# Designing a minibinder against a death-on-curing family toxin

The target is a death-on-curing family toxin from a type II toxin-antitoxin system of Candidatus Roizmanbacteria, possibly one domain of it: MGKPFRILQTNKKEIVVINLSLEQILLIHEDQINSYGGSHGLQDVALFESAVYRSHATFGGIDLYPSIYEKAGALVHSLLLNHPFVDGNKRTAMASMLVFLEINGYLFSATQKELVKTALSIENKKWNIKQISLWLQKHSKKIRR

The starting binder has 63 residues: MSEALKELLEQIEYLKEEYPDAYAAFLAADGDFDPEDPDDPNGAAKRARAILVRLYKEHKEKE

Here is the predicted structure of the unmutated complex.
């Protein structure tokens, strides 16, 4: 019985992160409004761009948020706090975080009740990016070979 | 088809080829997402899957 390969275990910097683009998050937002109701619209383009690009941020060529969990945490935190949409900000932020984890090969286990509670905790500034990252890590498994 | 949707679909194909265990987990979470079941321990994963499936279907319908 062969041991599964774990790319993350064999290379200190081999991880290729698949980031969500602005347009991909706009598609997620439109999907969430169409599926669950609410008003369409982006009320602040600059706050939206700032929120999405925060998770990509580098300083001196080094990621400010180097792990998958830190990147996901930065994305959801910034979308919730910047509140760039007319409606569906919580739904879109949580959905974007979940899709980001999935396309990067992380299985995330949480109930919808837990997602709602966490979104409120972030929005009420009870959780910072470090706390979100730890929560994501606790609930995630790397699905790599 | 929009460029953003095309790129997202390419990311799914990349996942399938480069990270087959993650792709298998993506398929294994395939099930009806029930927004009325707030206690499903796989609800978050199923929601992510449902979003990706809906976006994929919208792309196919526009061909």
């Amino acid at each position: 019985m062969g041991k599964p390969f774990r790319i993350l275990q064999t290379n200190k910097k081999e991880i290729v992160v698949i980031n969500l683009s602005l347009e991909q998050i706009l598609l997620i937002h439109e999907d969430q409004i169409n599926s669950y109701g609410g008003s369409h619209g982006l009320q602040d383009v600059a706050l939206f761009e700032s929120a999405v690009y925060r998770s990509h941020a580098t300083f001196g060529g080094i990621d400010l948020y180097p792990s998958i969990y830190e990147k996901a945490g930065a994305l959801v935190h910034s979308l919730l706090l910047n509140h760039p949409f007319v409606d569906g900000n919580k739904r879109t932020a949580m959905a974007s975080m979940l899709v980001f984890l999935e396309i990067n090969g992380y299985l995330f286990s949480a109930t919808q009740k837990e997602l709602v509670k966490t979104a409120l905790s972030i929005e009420n500034k009870k959780w910072n990016i470090k706390q979100i990252s730890l929560w994501l890590q606790k609930h995630s498994k790397k699905i790599r070979r | 088809m929009s460029e953003a949707l095309k790129e997202l679909l390419e990311q799914i194909e990349y996942l399938k080829e480069e990270y087959p265990d993650a792709y298998a987990a993506f398929l294994a979470a395939d099930g009806d997402f029930d927004p009325e079941d707030p206690d499903d321990p796989n609800g978050a994963a199923k929601r992510a899957r449902a979003i990706l499936v809906r976006l994929y279907k919208e792309h196919k319908e526009k061909e």

The site has a helical face and an adjoining loop. Binder helix 1 lies against target E23, Q24 and L27, while helix 3 runs past target D31, L98, V99 and E102. The binder loop leading into helix 3 meets target residues 110 to 113.

All structures and binding effects here are predicted, not measured. Each design makes one or more swaps in the incumbent, the best design so far. Residues belong to the binder unless marked as the target's.

## The loop and helix 3

Design 1 swaps A to S at position 4 and P to D at position 38. A4 rests on target E23, and P38 makes backbone hydrogen bonds with target Q112 and K113. Built from the starting sequence, this variant is the stronger predicted binder and becomes the incumbent. S4 only grazes target Q24, while D38 keeps just the target K113 contacts. Nothing here clearly explains the gain.

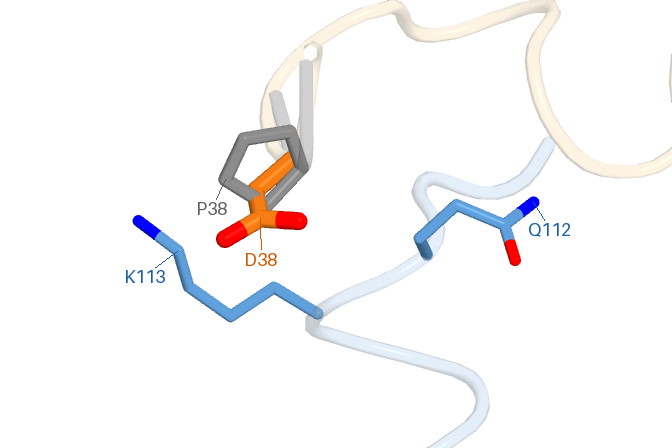
P to D at position 38 near target Q112 and K113, with the old side chain gray, the new one orange and target residues blue. Only one of the repeated predictions is pictured each time, with dashes for its possible hydrogen bonds; some don't hold up in repeat predictions, and the text doesn't count them.

Design 2 swaps K to I at position 16, N to D at 42 and A to V at 48. K16 has no steady partner, N42 skims target S109 and A110, and A48 sits against target L98 and E102. In the model, the combination appears highly beneficial and is kept. The pose shifts: V48 also reaches target V99, S2 hydrogen-bonds to target E23, and S4 to target S21 and Q24. Valine may fill the hydrophobic patch better, though its effect is not isolated.

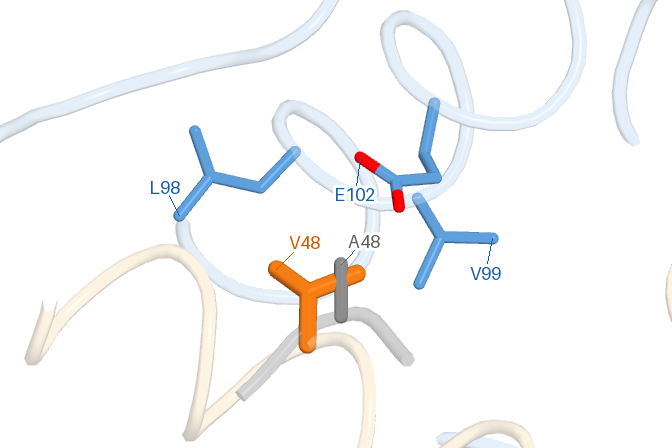
A to V at position 48, with target L98, V99 and E102.

Design 3 swaps F to W at position 33, L to K at 52 and R to K at 54. F33 touches target Y36, L52 touches target V99, and R54 forms a salt bridge with target D31 and a hydrogen bond with target S35. The model says these swaps greatly weaken the interface, so they are dropped. It cannot place the binder reliably, leaving no new contacts to read. A charge beside nonpolar target V99 is one possible cause.

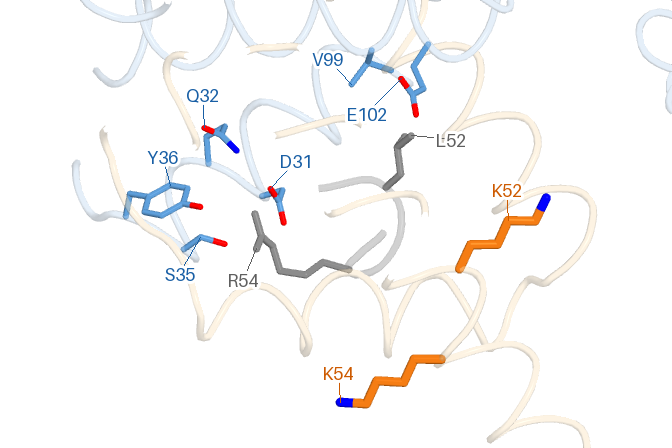
R to K at position 54 and L to K at 52, laid onto the earlier pose, with target D31, Q32, S35, Y36, V99 and E102.

Design 4 swaps E to R at position 58, where glutamate has no lasting contact. The change seems to help predicted binding and is carried forward. R58 brushes target E30 and N34. A positive side chain plausibly suits the acidic stretch at target E30 and D31.

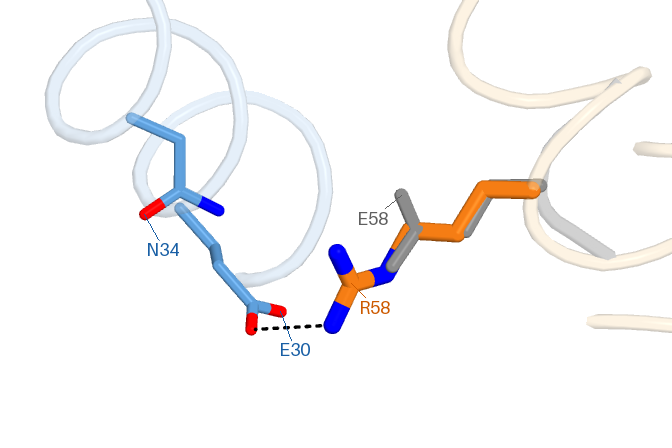
E to R at position 58, with target E30 and N34.

## Along helix 1

Design 5 swaps S to H at position 2 and L to K at 15. S2 hydrogen-bonds to target E23, and L15 leans on target E102. One would expect this variant to bind far more weakly, and the incumbent stays. H2 loses the hydrogen bond, while K15 stays against target E102 and bonds to its backbone. That bond may not repay the losses at position 2 and in the loop.

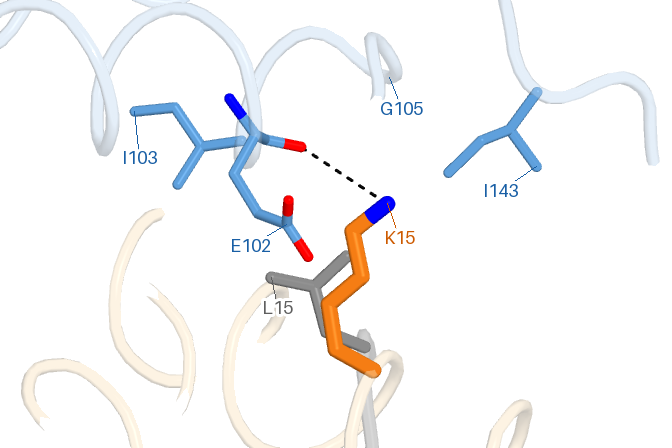
L to K at position 15, with target E102, I103, G105 and I143.

Design 6 swaps Q to L at position 11, which lightly touches target I18 and I103. In simulations, the variant is predicted to bind about as favorably as the incumbent, and it is not adopted. L11 settles against target I18, but contacts elsewhere come and go, perhaps offsetting any benefit.

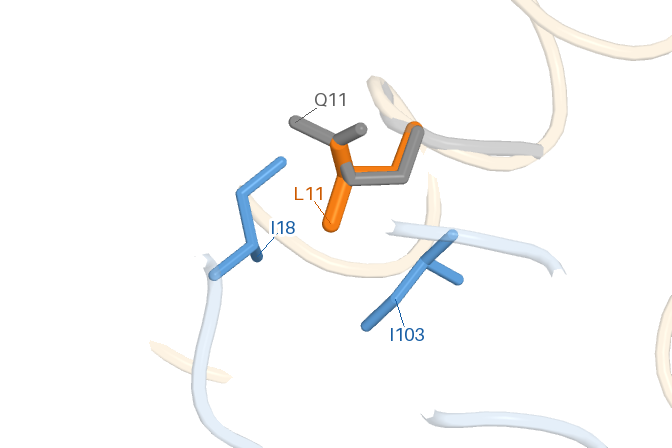
Q to L at position 11, with target I18 and I103.

## The target-facing side of helix 3

Design 7 swaps P to T at position 35 and R to L at 54. The P35 backbone bonds to target Q112, and R54 holds target D31 and S35. Set against the incumbent, it is predicted to be much the weaker binder and is discarded. T35 loses contact, and L54 merely grazes target D31. Leucine cannot replace arginine's charge or hydrogen bonding, which probably contributes.

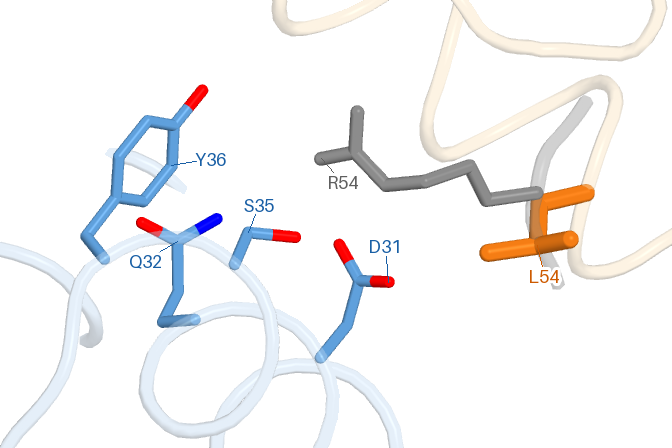
R to L at position 54, with target D31, Q32, S35 and Y36.

Design 8 swaps A to G at position 44 and H to R at 59. A44 nestles among target F108, A110 and L115, while H59 just reaches target L27. The pair appears strongly detrimental to modelled binding and is dropped. G44 keeps a backbone bond to target A110 but loses the packing, and R59 has no steady partner. Removing the methyl group may leave a cavity and loosen the helix.

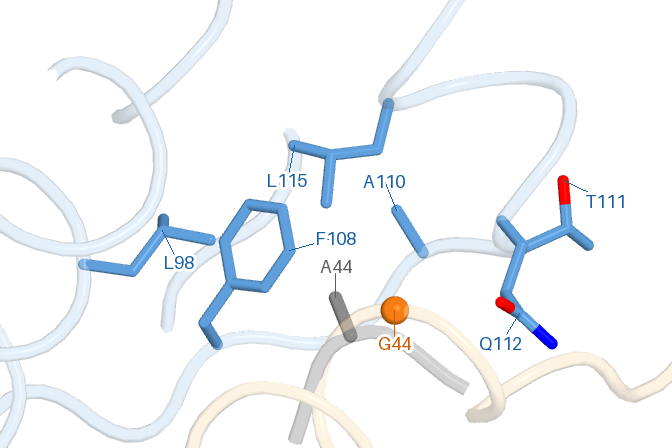
A to G at position 44, with target L98, F108, A110, T111, Q112 and L115.

Design 9 swaps L to A at position 15, Y to R at 23 and R to W at 47. L15 touches target E102, Y23 hydrogen-bonds to it, and R47 lies on target Y36 while bonding to target Q32 and Q112. The model says the interface weakens sharply, so the incumbent stands. A15 touches target I103, R23 loses contact, and W47 spreads over a patch including target M94, A95 and L98. More packing apparently cannot make up for the lost hydrogen bonds, though any of the swaps could be responsible.

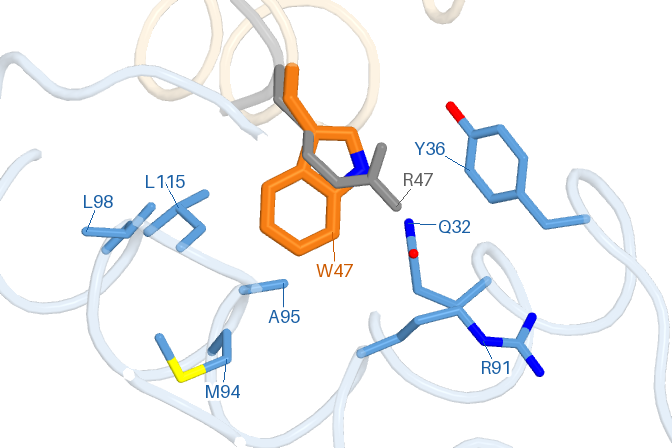
R to W at position 47, with target Q32, Y36, R91, M94, A95, L98 and L115.

Design 10 swaps E to R at position 7, R to K at 49 and L to W at 52. E7 skims target Q24, R49 forms a salt bridge with target E102, and L52 rests on target V99. The change seems to hurt predicted binding and is not kept. W52 adds contact with target I103 and a hydrogen bond to target E102, but K49 loses the bridge. Lysine may lack the reach or geometry needed here.

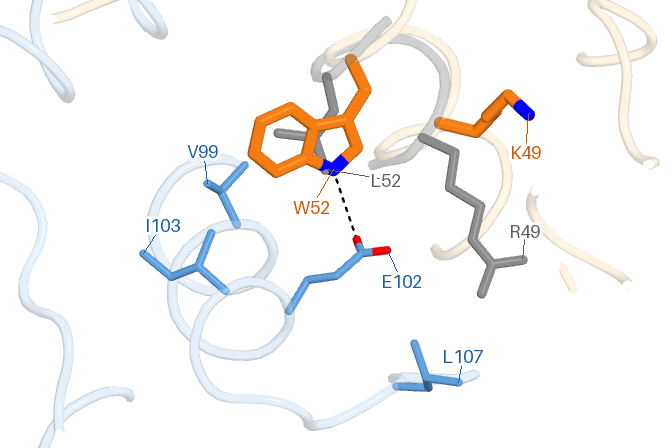
L to W at position 52 and R to K at 49, with target V99, E102, I103 and L107.

## Polar contacts around the site

Design 11 swaps D to A at position 39 and R to A at 49. These form salt bridges with target K113 and E102, respectively. One would expect much weaker binding, so the incumbent remains. A39 only brushes target T111, and A49 has no lasting contact. The missing charge pairs are the likely cause, in unknown shares.

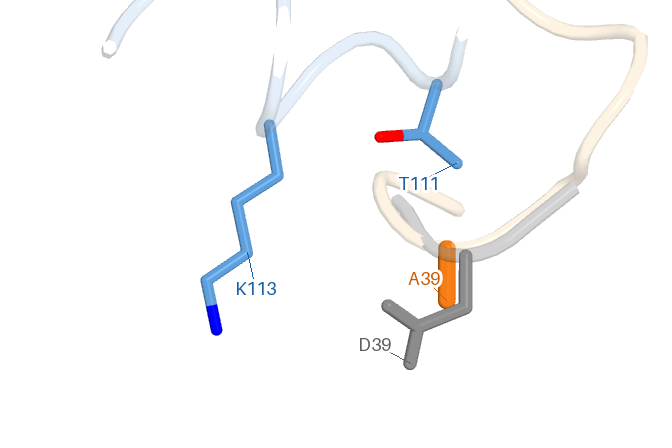
D to A at position 39, with target T111 and K113.

Design 12 swaps S to A at position 4, D to P at 38 and R to E at 58, restoring the starting residues. S4 bonds to target S21 and Q24, D38 holds target K113, and R58 skims target E30 and N34. In simulations, the variant's computed binding is about as favorable as that of the incumbent, which stays. A4 loses the side-chain hydrogen bonds, P38 regains its backbone bond to target Q112, and E58 loses contact. The benefits in designs 1 and 4 may therefore depend on the surrounding sequence.

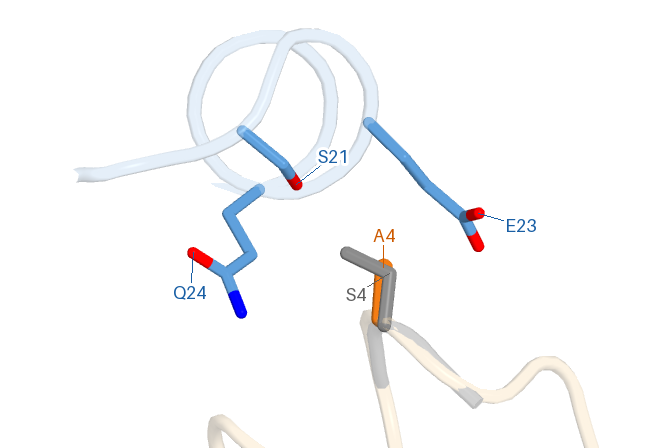
S to A at position 4, with target S21, E23 and Q24.

## Packing in the helices and loop

Design 13 swaps Y to H at position 14, D to M at 37 and I to V at 51. Y14 has no steady partner, D37 grazes target Q112, and I51 lightly touches target D31, Q32, A95 and V99. This variant is the weaker predicted binder and is set aside. Neither H14 nor M37 holds the target, and V51 no longer reaches target A95 or V99. Valine may be too short.

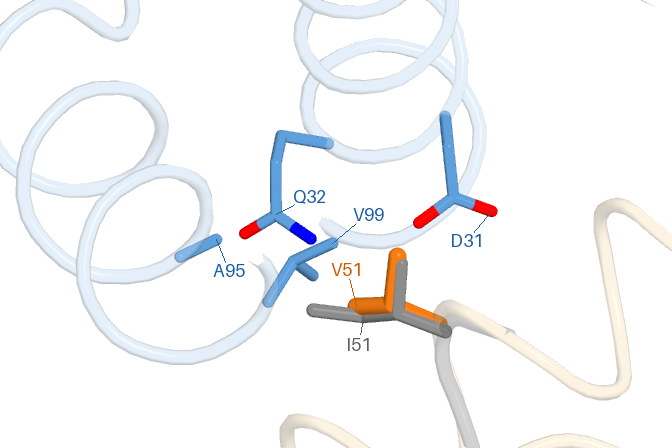
I to V at position 51, with target D31, Q32, A95 and V99.

Design 14 swaps L to F at position 5 and A to N at 44. L5 skims target E23 and L27, and A44 sits among target F108, A110 and L115. The pair appears very detrimental to computed binding and is dropped. F5 lies against target L27. N44 bonds to the backbone of target A110 and T111 but leaves target F108, and P41 loses its bond to target A110. Together with design 8, this suggests a small nonpolar pocket sized for alanine.

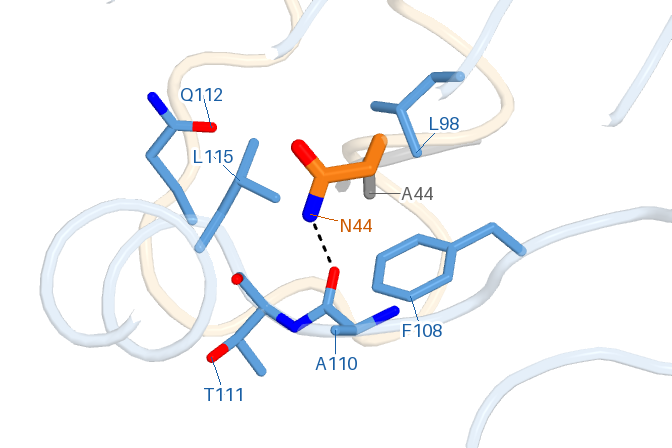
A to N at position 44, with target L98, F108, A110, T111, Q112 and L115.

Design 15 swaps E to D at position 36 and H to I at 59. E36 has no lasting contact, and H59 just reaches target L27. The change seems to help predicted binding, giving a new incumbent. D36 still has no partner, while I59 packs against target L27. That hydrophobic match is a plausible reason, although neither swap is tested alone.

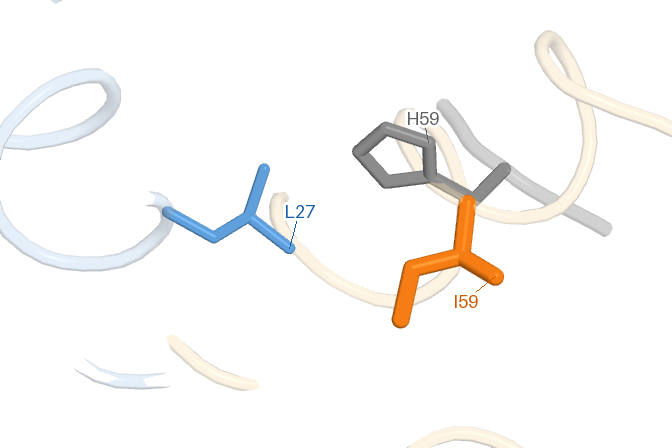
H to I at position 59, with target L27.

Design 16 swaps E to Y at position 17, D to Y at 38 and R to K at 54. E17 brushes target M1, D38 holds target K113, and R54 both packs against and pairs with target D31, also bonding to target S35. The model says the interface weakens greatly, and the swaps are dropped. Y17 loses contact, Y38 adds packing on target Q112, and K54 keeps the polar bonds without the packing. These contacts do not readily explain so large a loss, though every design replacing R54 fares badly.

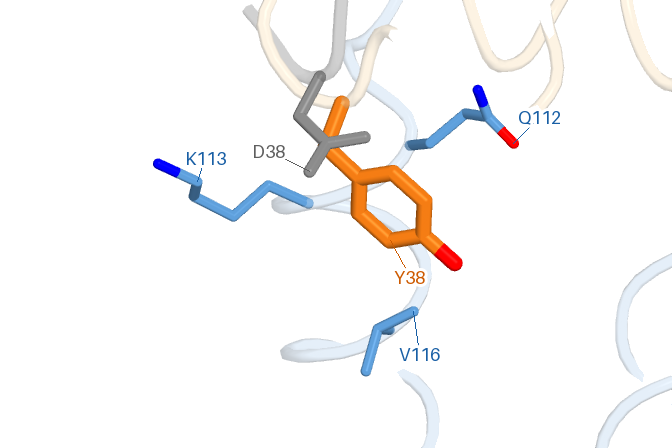
D to Y at position 38, with target Q112, K113 and V116.

Design 17 swaps L to H at position 8, which rests on target Q24. One would expect far weaker binding, so the incumbent stays. No reliable placement of the binder emerges. This lone swap shows the position is sensitive, probably because a polar ring fits poorly where leucine lay against the target.

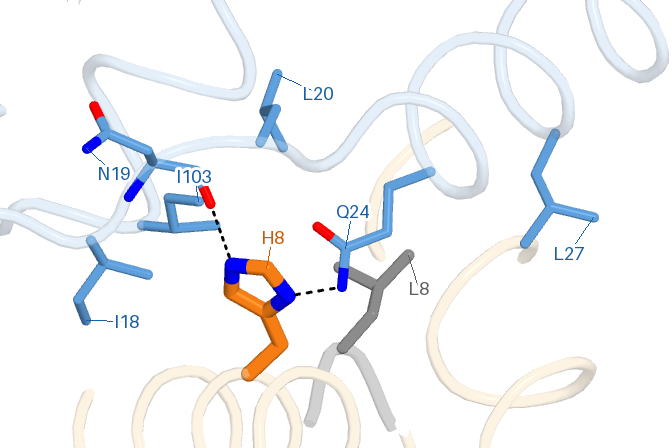
L to H at position 8, with target I18, N19, L20, Q24, L27 and I103.

Design 18 swaps L to M at position 8, I to L at 51 and R to L at 58. L8 touches target Q24, I51 touches target A95, and R58 now forms a salt bridge with target E30. In simulations, the variant is predicted to bind less favorably than the incumbent, and it is not kept. M8 retains its contact, L51 touches its target neighbors only loosely, and L58 trades the bridge for packing on target L27. Looser fit and lost charge pairing may both contribute.

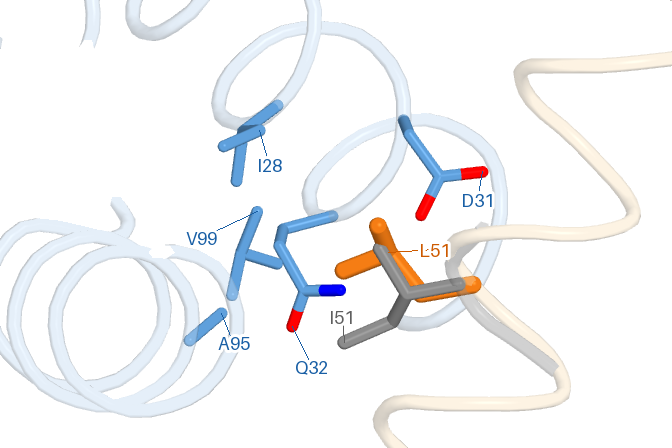
I to L at position 51, with target I28, D31, Q32, A95 and V99.

## The whole interface

Design 15 is the overall best, with a confidently modelled interface and far better predicted binding than the start. It carries S4, I16, D36, D38, D42, V48, R58 and I59.

Its sequence is: MSESLKELLEQIEYLIEEYPDAYAAFLAADGDFDPDDDDDPDGAAKRVRAILVRLYKRIKEKE

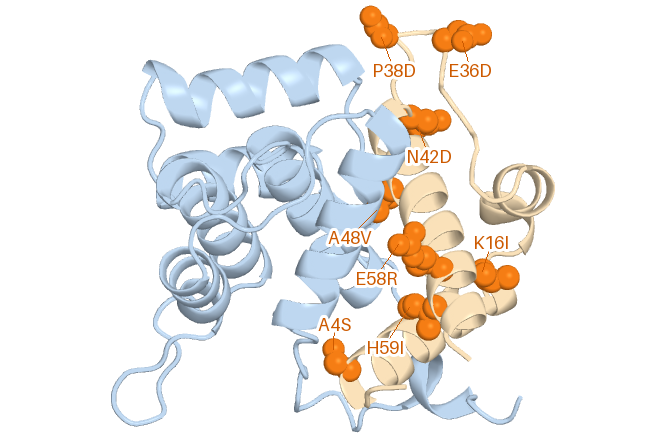
The final complex, with the target pale blue, the binder pale orange and side chains that differ from the start as orange spheres.

The predictions favor nonpolar side chains of well-matched size along helix 3: alanine at 44 against target F108, A110 and L115, valine at 48 against target L98 and V99, isoleucine at 51 against target A95, leucine at 52 against target V99, and isoleucine at 59 against target L27. On helix 1, they favor leucine at 8.

Around this core, they favor complementary charges: D39 for target K113, R49 for target E102, R54 for target D31 and, less firmly, R58 for target E30. They also favor keeping the hydrogen bonds of S2, Y23 and R47, and the backbone pairing with target A110 and K113. Position 11 accepts glutamine or leucine.

Most of these preferences are inferred from combined swaps. The clearest thing to avoid is histidine at 8. The predictions also disfavor designs that shrink or enlarge A44, put a charge at 52, replace R49 or R54 even with lysine, or give up polar bonds for extra bulk.